# Fitting a helical minibinder to a predicted ester cyclase

A binding site made mostly of β-strands, with hydrophobic side chains lying beside charged ones, poses a chemical problem: a binder must cover the oily surface without leaving buried charges unpaired. Here the site belongs to a predicted ester cyclase from Mucilaginibacter, and the 64-residue binder meets it with two helices and their connecting loop.

Target: MTAQEELNKATVLRFNREVLENGSIDAINELIAPDFINYTAPPGTPNGPQGIIDFTINMMHKALTGISVKIHDQVIENDKVVTRKTIYGTHIGNFMGVAPSNEQVAINIIDIITVKNGQYTEHWSIRDAQDMINKSTKANNR

Starting binder: MKPSEMTLAELTAEIEMLEGRLKAHMLRVAARAQDEGQELTREDARRLLKDFRRYRAKVAERAQ

Folding the sequences together gives this model.
């Protein structure tokens, strides 16, 4: 792994800790390029840096508490970082249209990030939130 | 049938196909990792990145 690839990996690790776990707007401003594109932004939402703020600060950190991210494995190739991870949190509010269960939930993710000059420029991901959906369904049918 | 709509429709259909391939591949890798305990391999990542580059190129082409 080249020195640049090590730095690209570190950028992704900082984002997962400082943005996803901790909800730092300052980290978003530092780590997300002005021309960033999220190719998997939900329909009707911004796909640039504002979309990261909306998802992480305005939705996820209000709907989940005790957020932790476990990175299972990564592959780094040049300016691309592919990460397989799980986001854990206690589901206390509406998240992605799913009513809260007040249980710990797990959201499994594989993402592709392009890193340039220590900043995210591109994002693509798949999320599997079935655990959260199942727990919500069980909790709200009672 | 309009020639301009058919060209745009063909490009849109190709983007949807490439997105579907990338999505299906990522879901298969995720399921294998969860169900069988297999790590994300270098080959998995190379294949995912190949599909992503094709998808990105077509998205960029349509935006022009």
């Amino acid at each position: 792994m080249t020195a640049q690839e090590e730095l690209n990996k570190a950028t992704v690790l900082r984002f997962n800790r400082e943005v996803l776990e901790n909800g730092s707007i300052d980290a978003i401003n530092e780590l997300i390029a002005p021309d960033f594109i999220n190719y998997t932004a939900p329909p009707g939402t911004p796909n640039g840096p504002q979309g990261i703020i909306d998802f992480t600060i305005n939705m996820m950190h209000k709907a989940l508490t005790g957020i932790s991210v476990k990175i299972h494995d990564q592959v780094i190739e040049n300016d691309k970082v592919v990460t397989r991870k799980t986001i854990y949190g206690t589901h206390i509010g509406n998240f992605m249209g799913v009513a809260p269960s007040n249980e710990q939930v797990a959201i499994n993710i594989i993402d592709i990030i392009t890193v340039k000059n220590g900043q995210y420029t591109e994002h693509w991901s798949i999320r599997d939130a079935q655990d959260m959906i199942n727990k919500s369904t069980k909790a709200n049918n009672r | 049938m309009k020639p301009s709509e058919m060209t745009l429709a063909e490009l849109t259909a190709e983007i949807e196909m490439l997105e579907g391939r990338l999505k299906a591949h990522m879901l298969r890798v995720a399921a294998r990792a969860q169900d069988e305990g297999q790590e994300l391999t270098r080959e998995d990542a190379r294949r995912l990145l190949k599909d992503f580059r094709r998808y990105r190129a077509k998205v960029a082409e349509r935006a022009q």

All structures, and every gain, loss or lack of change, are computed estimates rather than measurements. Each round mutates the parent, the best binder so far.

## Round 1: K23V/T41Y/R56E

In the parent, K23 touches target I126, T41 grazes target V75, and R56 lies against target Y39 and forms a salt bridge with E122. The variant is predicted to bind far more weakly, and no reliable pose emerges. Placing a negative charge beside target E122 may contribute, but the mutations cannot be separated.

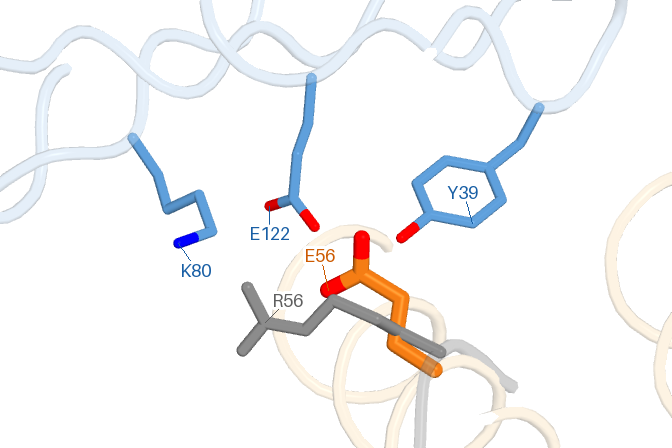
R56E, laid onto the parent's pose, near target Y39, K80 and E122, with the old side chain gray, the new orange and target residues blue. Here and below, any dashes link polar atoms that lie close in one sampled model; a bond that most other predictions lack is treated as absent in the text.

## Round 2: L40F

The binder's loop residue L40 touches target V75 and V82, and its backbone hydrogen-bonds to D73. The modelled interaction gets weaker. Phenylalanine keeps these contacts and also leans on D73, but binder A33 loses target R84, suggesting that the ring disturbs the neighboring fit.

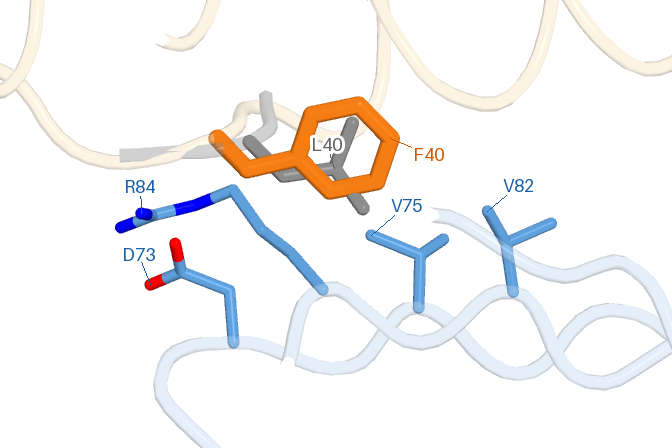
L40F beside target D73, V75, V82 and R84.

## Round 3: A30L

A30, in the binder's first helix, scarcely reaches target I110. With leucine, the binder is predicted to bind far more tightly, and A30L is carried forward. L30 contacts target R84, N108, I109 and I110, probably filling space that alanine leaves empty. Binder E19 and Q34 also gain contacts.

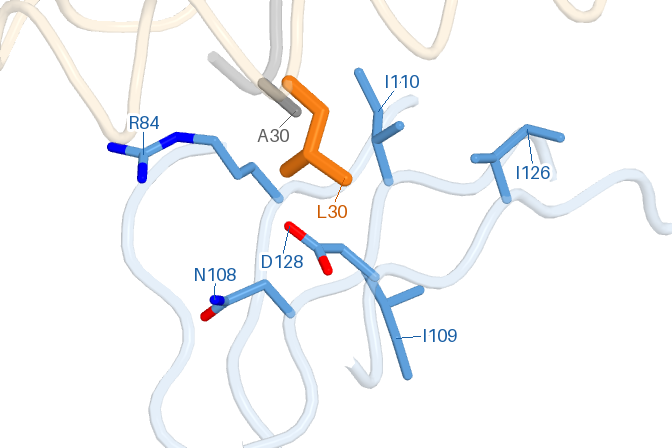
A30L among target R84, N108, I109 and I110.

## Round 4: Q34N/F52H/Y55L

Binder Q34 touches target N108 and hydrogen-bonds to D128. On the second helix, F52 contacts target Y39, K80, I112, E122 and W124, while Y55 meets Y39 and W124. Predicted binding weakens. N34 hydrogen-bonds to target R84 instead, H52 retains only K80 and W124, and L55 just brushes W124. Lost aromatic packing is a plausible cause, though no mutation is isolated.

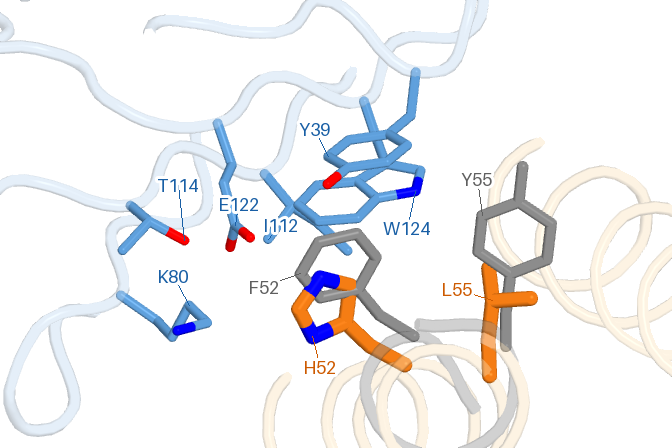
F52H/Y55L near target Y39, K80, I112, E122 and W124.

## Round 5: A33D

A33, in the binder's first helix, rests against target R84. The modelled interaction gets much weaker, with no dependable pose. Although aspartate could pair with arginine, it may lack room here or be repelled by nearby target D73.

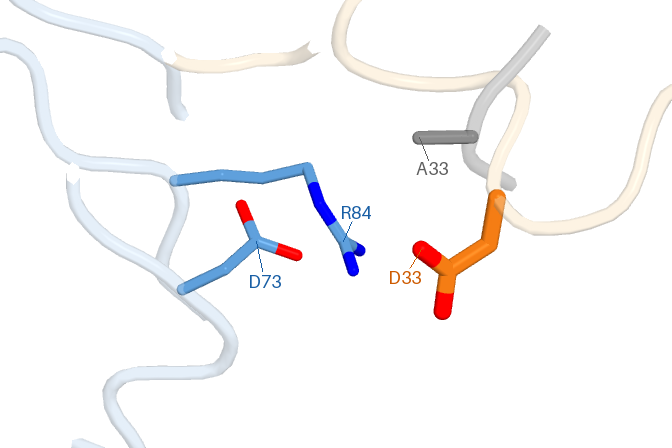
A33D, laid onto the parent's pose, beside target D73 and R84.

## Round 6: M26L

From the first helix, M26 reaches target I110, D111, I112, W124 and I126. The leucine variant is predicted to bind much more weakly. L26 loses D111 and I112, which suggests that a shorter, branched chain cannot reach as far as flexible methionine, despite being similarly hydrophobic.

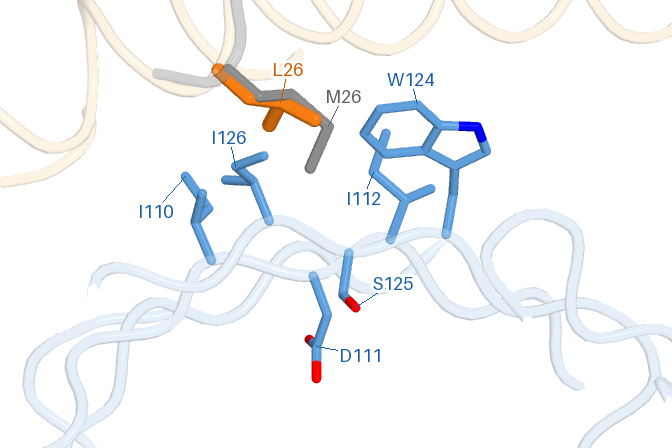
M26L among target I110, D111, I112, W124 and I126.

## Round 7: Q38W

Q38, in the binder's loop, makes only glancing contact with target R84. Predicted binding falls sharply. W38 touches target H72, R84, K85, N108 and I109, but the binder sits in a different pose. The bulky ring may be incompatible with the parent's arrangement.

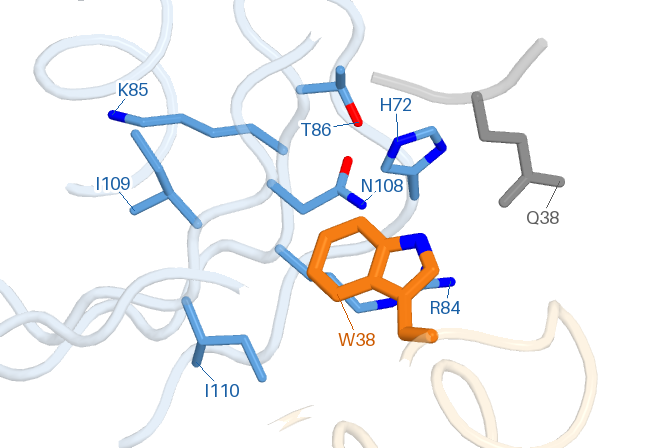
Q38W, with the parent laid onto the new pose, near target H72, R84, K85, N108 and I109.

## Round 8: L22F

L22, in the first helix, lies against target W124. This mutation makes the modelled interaction much weaker. F22 adds target I112, while binder M26 loses both I112 and D111, so the ring may be crowding out the methionine.

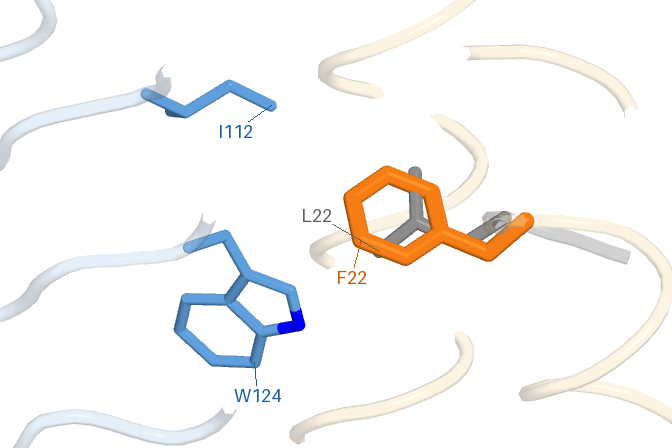
L22F beside target I112 and W124.

## Round 9: R56K

Binder R56 pairs with target E122, close to the positive charge of target K80. Predicted binding is essentially unchanged, and the parent stays. Lysine keeps the salt bridge and touches target Y39, so arginine's particular head group appears unnecessary.

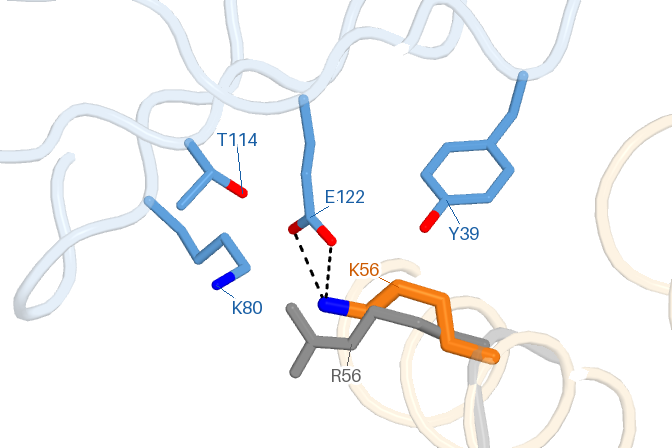
R56K near target Y39, K80 and E122.

## Round 10: L27M/R42I/Y55W

In the parent, L27 touches target I126, R42 meets target V75, and Y55 contacts target Y39 and W124. The variant is predicted to bind far more weakly. M27 has no consistent partner, I42 hardly reaches V75, and W55 keeps both aromatic neighbors. Binder E39 also comes near target D73. Lost packing and charge repulsion may both contribute.

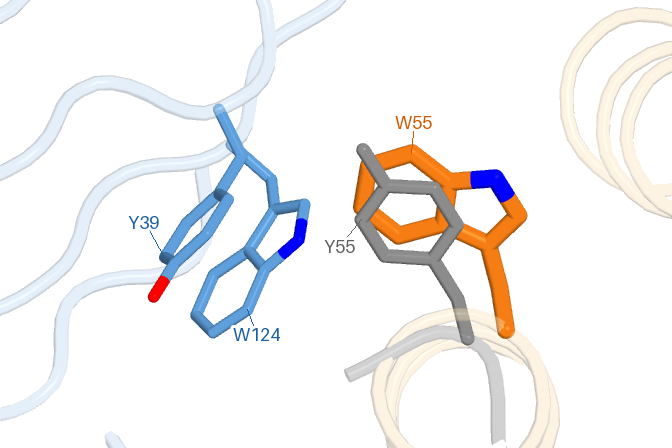
Y55W beside target Y39 and W124.

## Round 11: E39G

The binder's loop residue E39 only skims target D73 and R84. The modelled interaction gets stronger, and E39G joins the parent. Glycine adds no contacts, and some disappear at binder M26 and Q34, so contacts do not explain the gain. Removing a negative charge near D73, or freeing the loop backbone, might help.

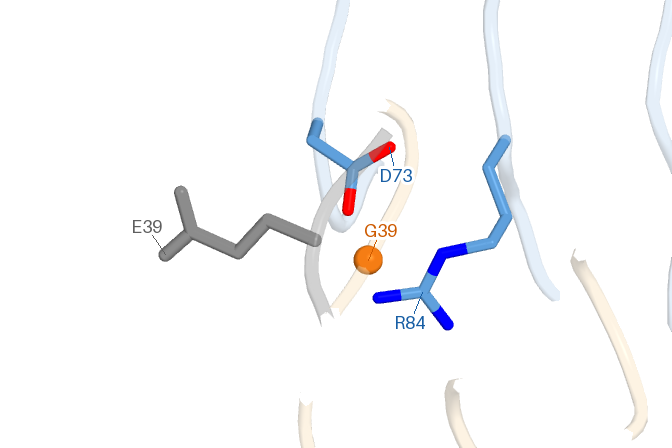
E39G near target D73 and R84.

## Round 12: R42K/Y55L/R56V

Binder R42 now grazes target V75, Y55 touches target Y39 and W124, and R56 meets Y39 and pairs with target E122. The modelled interaction holds about steady, and the parent is retained. K42 remains peripheral, L55 keeps W124, and V56 touches Y39 and E122 without a salt bridge. Neither that bridge nor the binder's tyrosine seems essential, although opposing effects could cancel.

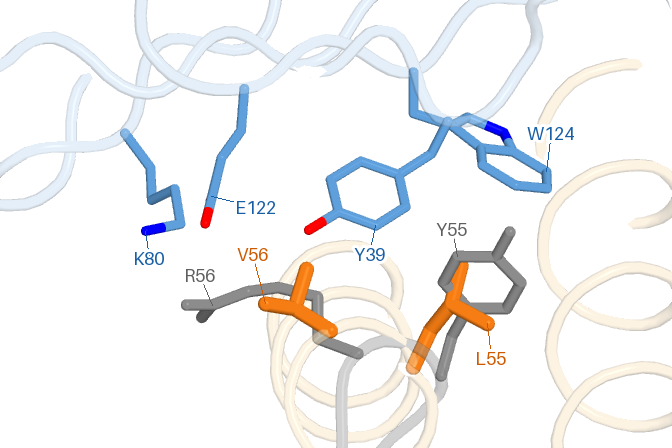
Y55L/R56V near target Y39, K80, E122 and W124.

## Round 13: M26G

Binder M26 sits among target I110, I112, W124 and I126. With glycine there, predicted binding is far weaker and the binder cannot be placed reliably. Removing the side chain probably empties a hydrophobic hollow and may also destabilize the helix.

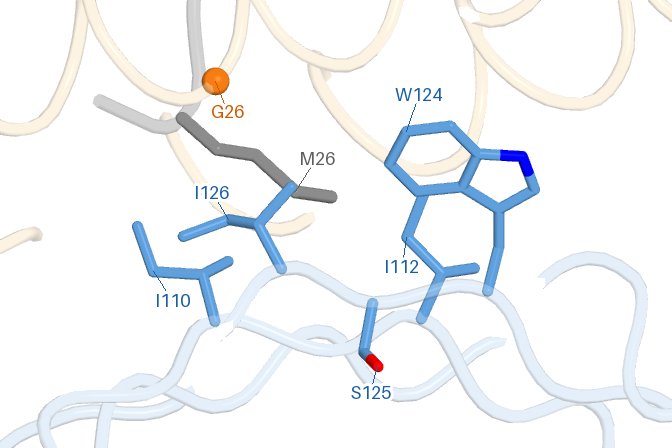
M26G, laid onto the parent's pose, among target I110, I112, W124 and I126.

## Round 14: L22M/R56V/K58V

Binder L22 touches target W124, R56 contacts target Y39 and E122 near K80, and K58 has no lasting target contact. This combination is predicted to bind more tightly and becomes the parent. M22 keeps W124, V56 touches Y39 and E122, and V58 still lacks a partner. Methionine's flexibility may help, and relief of repulsion from K80 may offset the lost salt bridge, but no single mutation can take the credit.

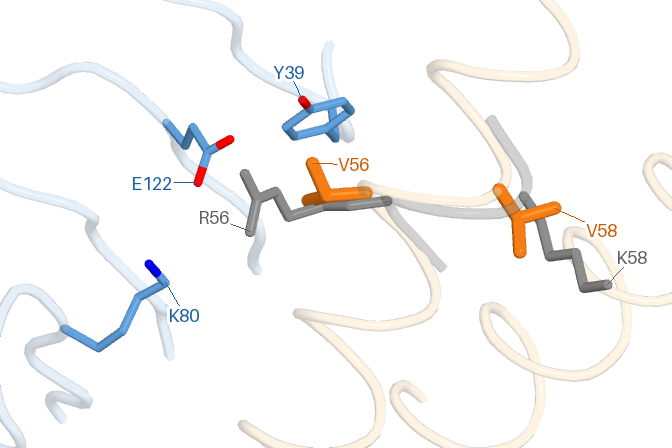
R56V/K58V with target Y39, K80 and E122.

## Round 15: L30H

Binder L30 now contacts target R84, N108, I110 and I126. Little changes in predicted binding, so leucine stays. H30 touches target N108, I109 and I110, suggesting that filling this partly polar space matters more than being purely hydrophobic.

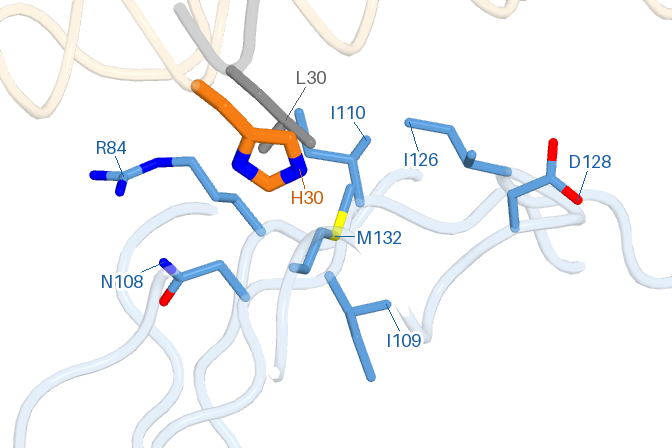
L30H among target R84, N108, I109, I110 and I126.

## Round 16: M22W

Binder M22 rests on target W124. The modelled interaction becomes far weaker. W22 adds target I126, but binder K23 loses that residue, and binder M26 loses I112 and W124. As with phenylalanine, a ring here appears to gain contacts at its neighbors' expense.

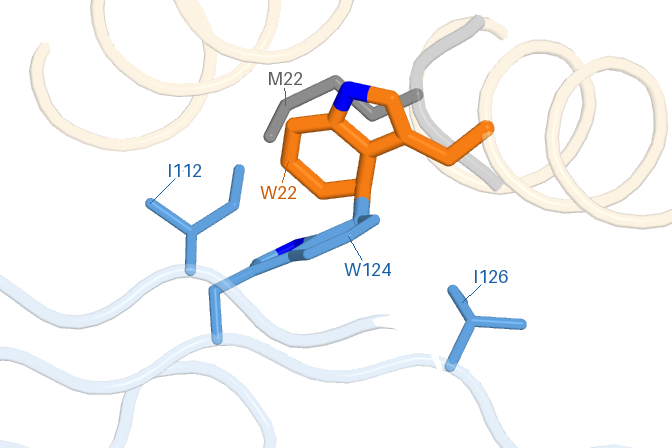
M22W beside target I112, W124 and I126.

## The final design: L22M/A30L/E39G/R56V/K58V

The best design overall comes from round 14. It is predicted to bind far more tightly than the starting binder, and its interface is modelled with confidence.

Final binder: MKPSEMTLAELTAEIEMLEGRMKAHMLRVLARAQDEGQGLTREDARRLLKDFRRYVAVVAERAQ

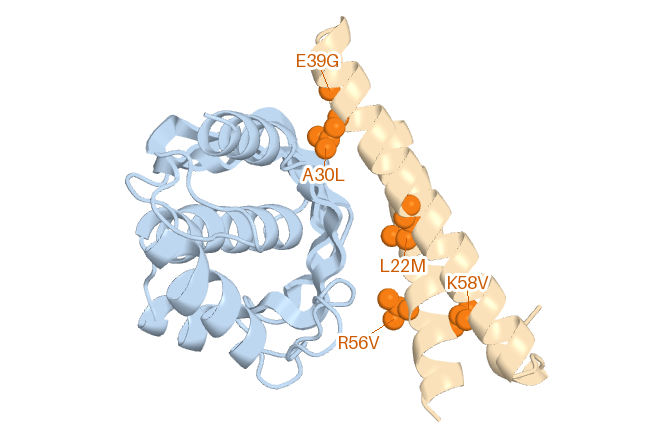
The final complex, with the target pale blue, the binder pale orange and side chains that differ from the start as orange spheres.

## What this target wants from a binder

On the binder's first helix, the predictions favor methionine at 26, reaching among target I110, I112, W124 and I126, and a space-filling leucine or histidine at 30. Their neighbors should leave room: leucine or methionine at 22, and a small, uncharged alanine at 33.

In the loop, the models favor glycine at 39 and leucine at 40, the latter against target V75 and V82. On the second helix, L49 and F52 cover a broad surface around target K80 and I112, though neither is tested alone. Position 56 accepts a positive side chain or, in the combinations tried, valine.

The predictions disfavor aromatic rings at 22, 38 and 40, aspartate at 33, and leucine or glycine at 26. Added bulk appears to pay where it fills vacant space without displacing side chains that already fit.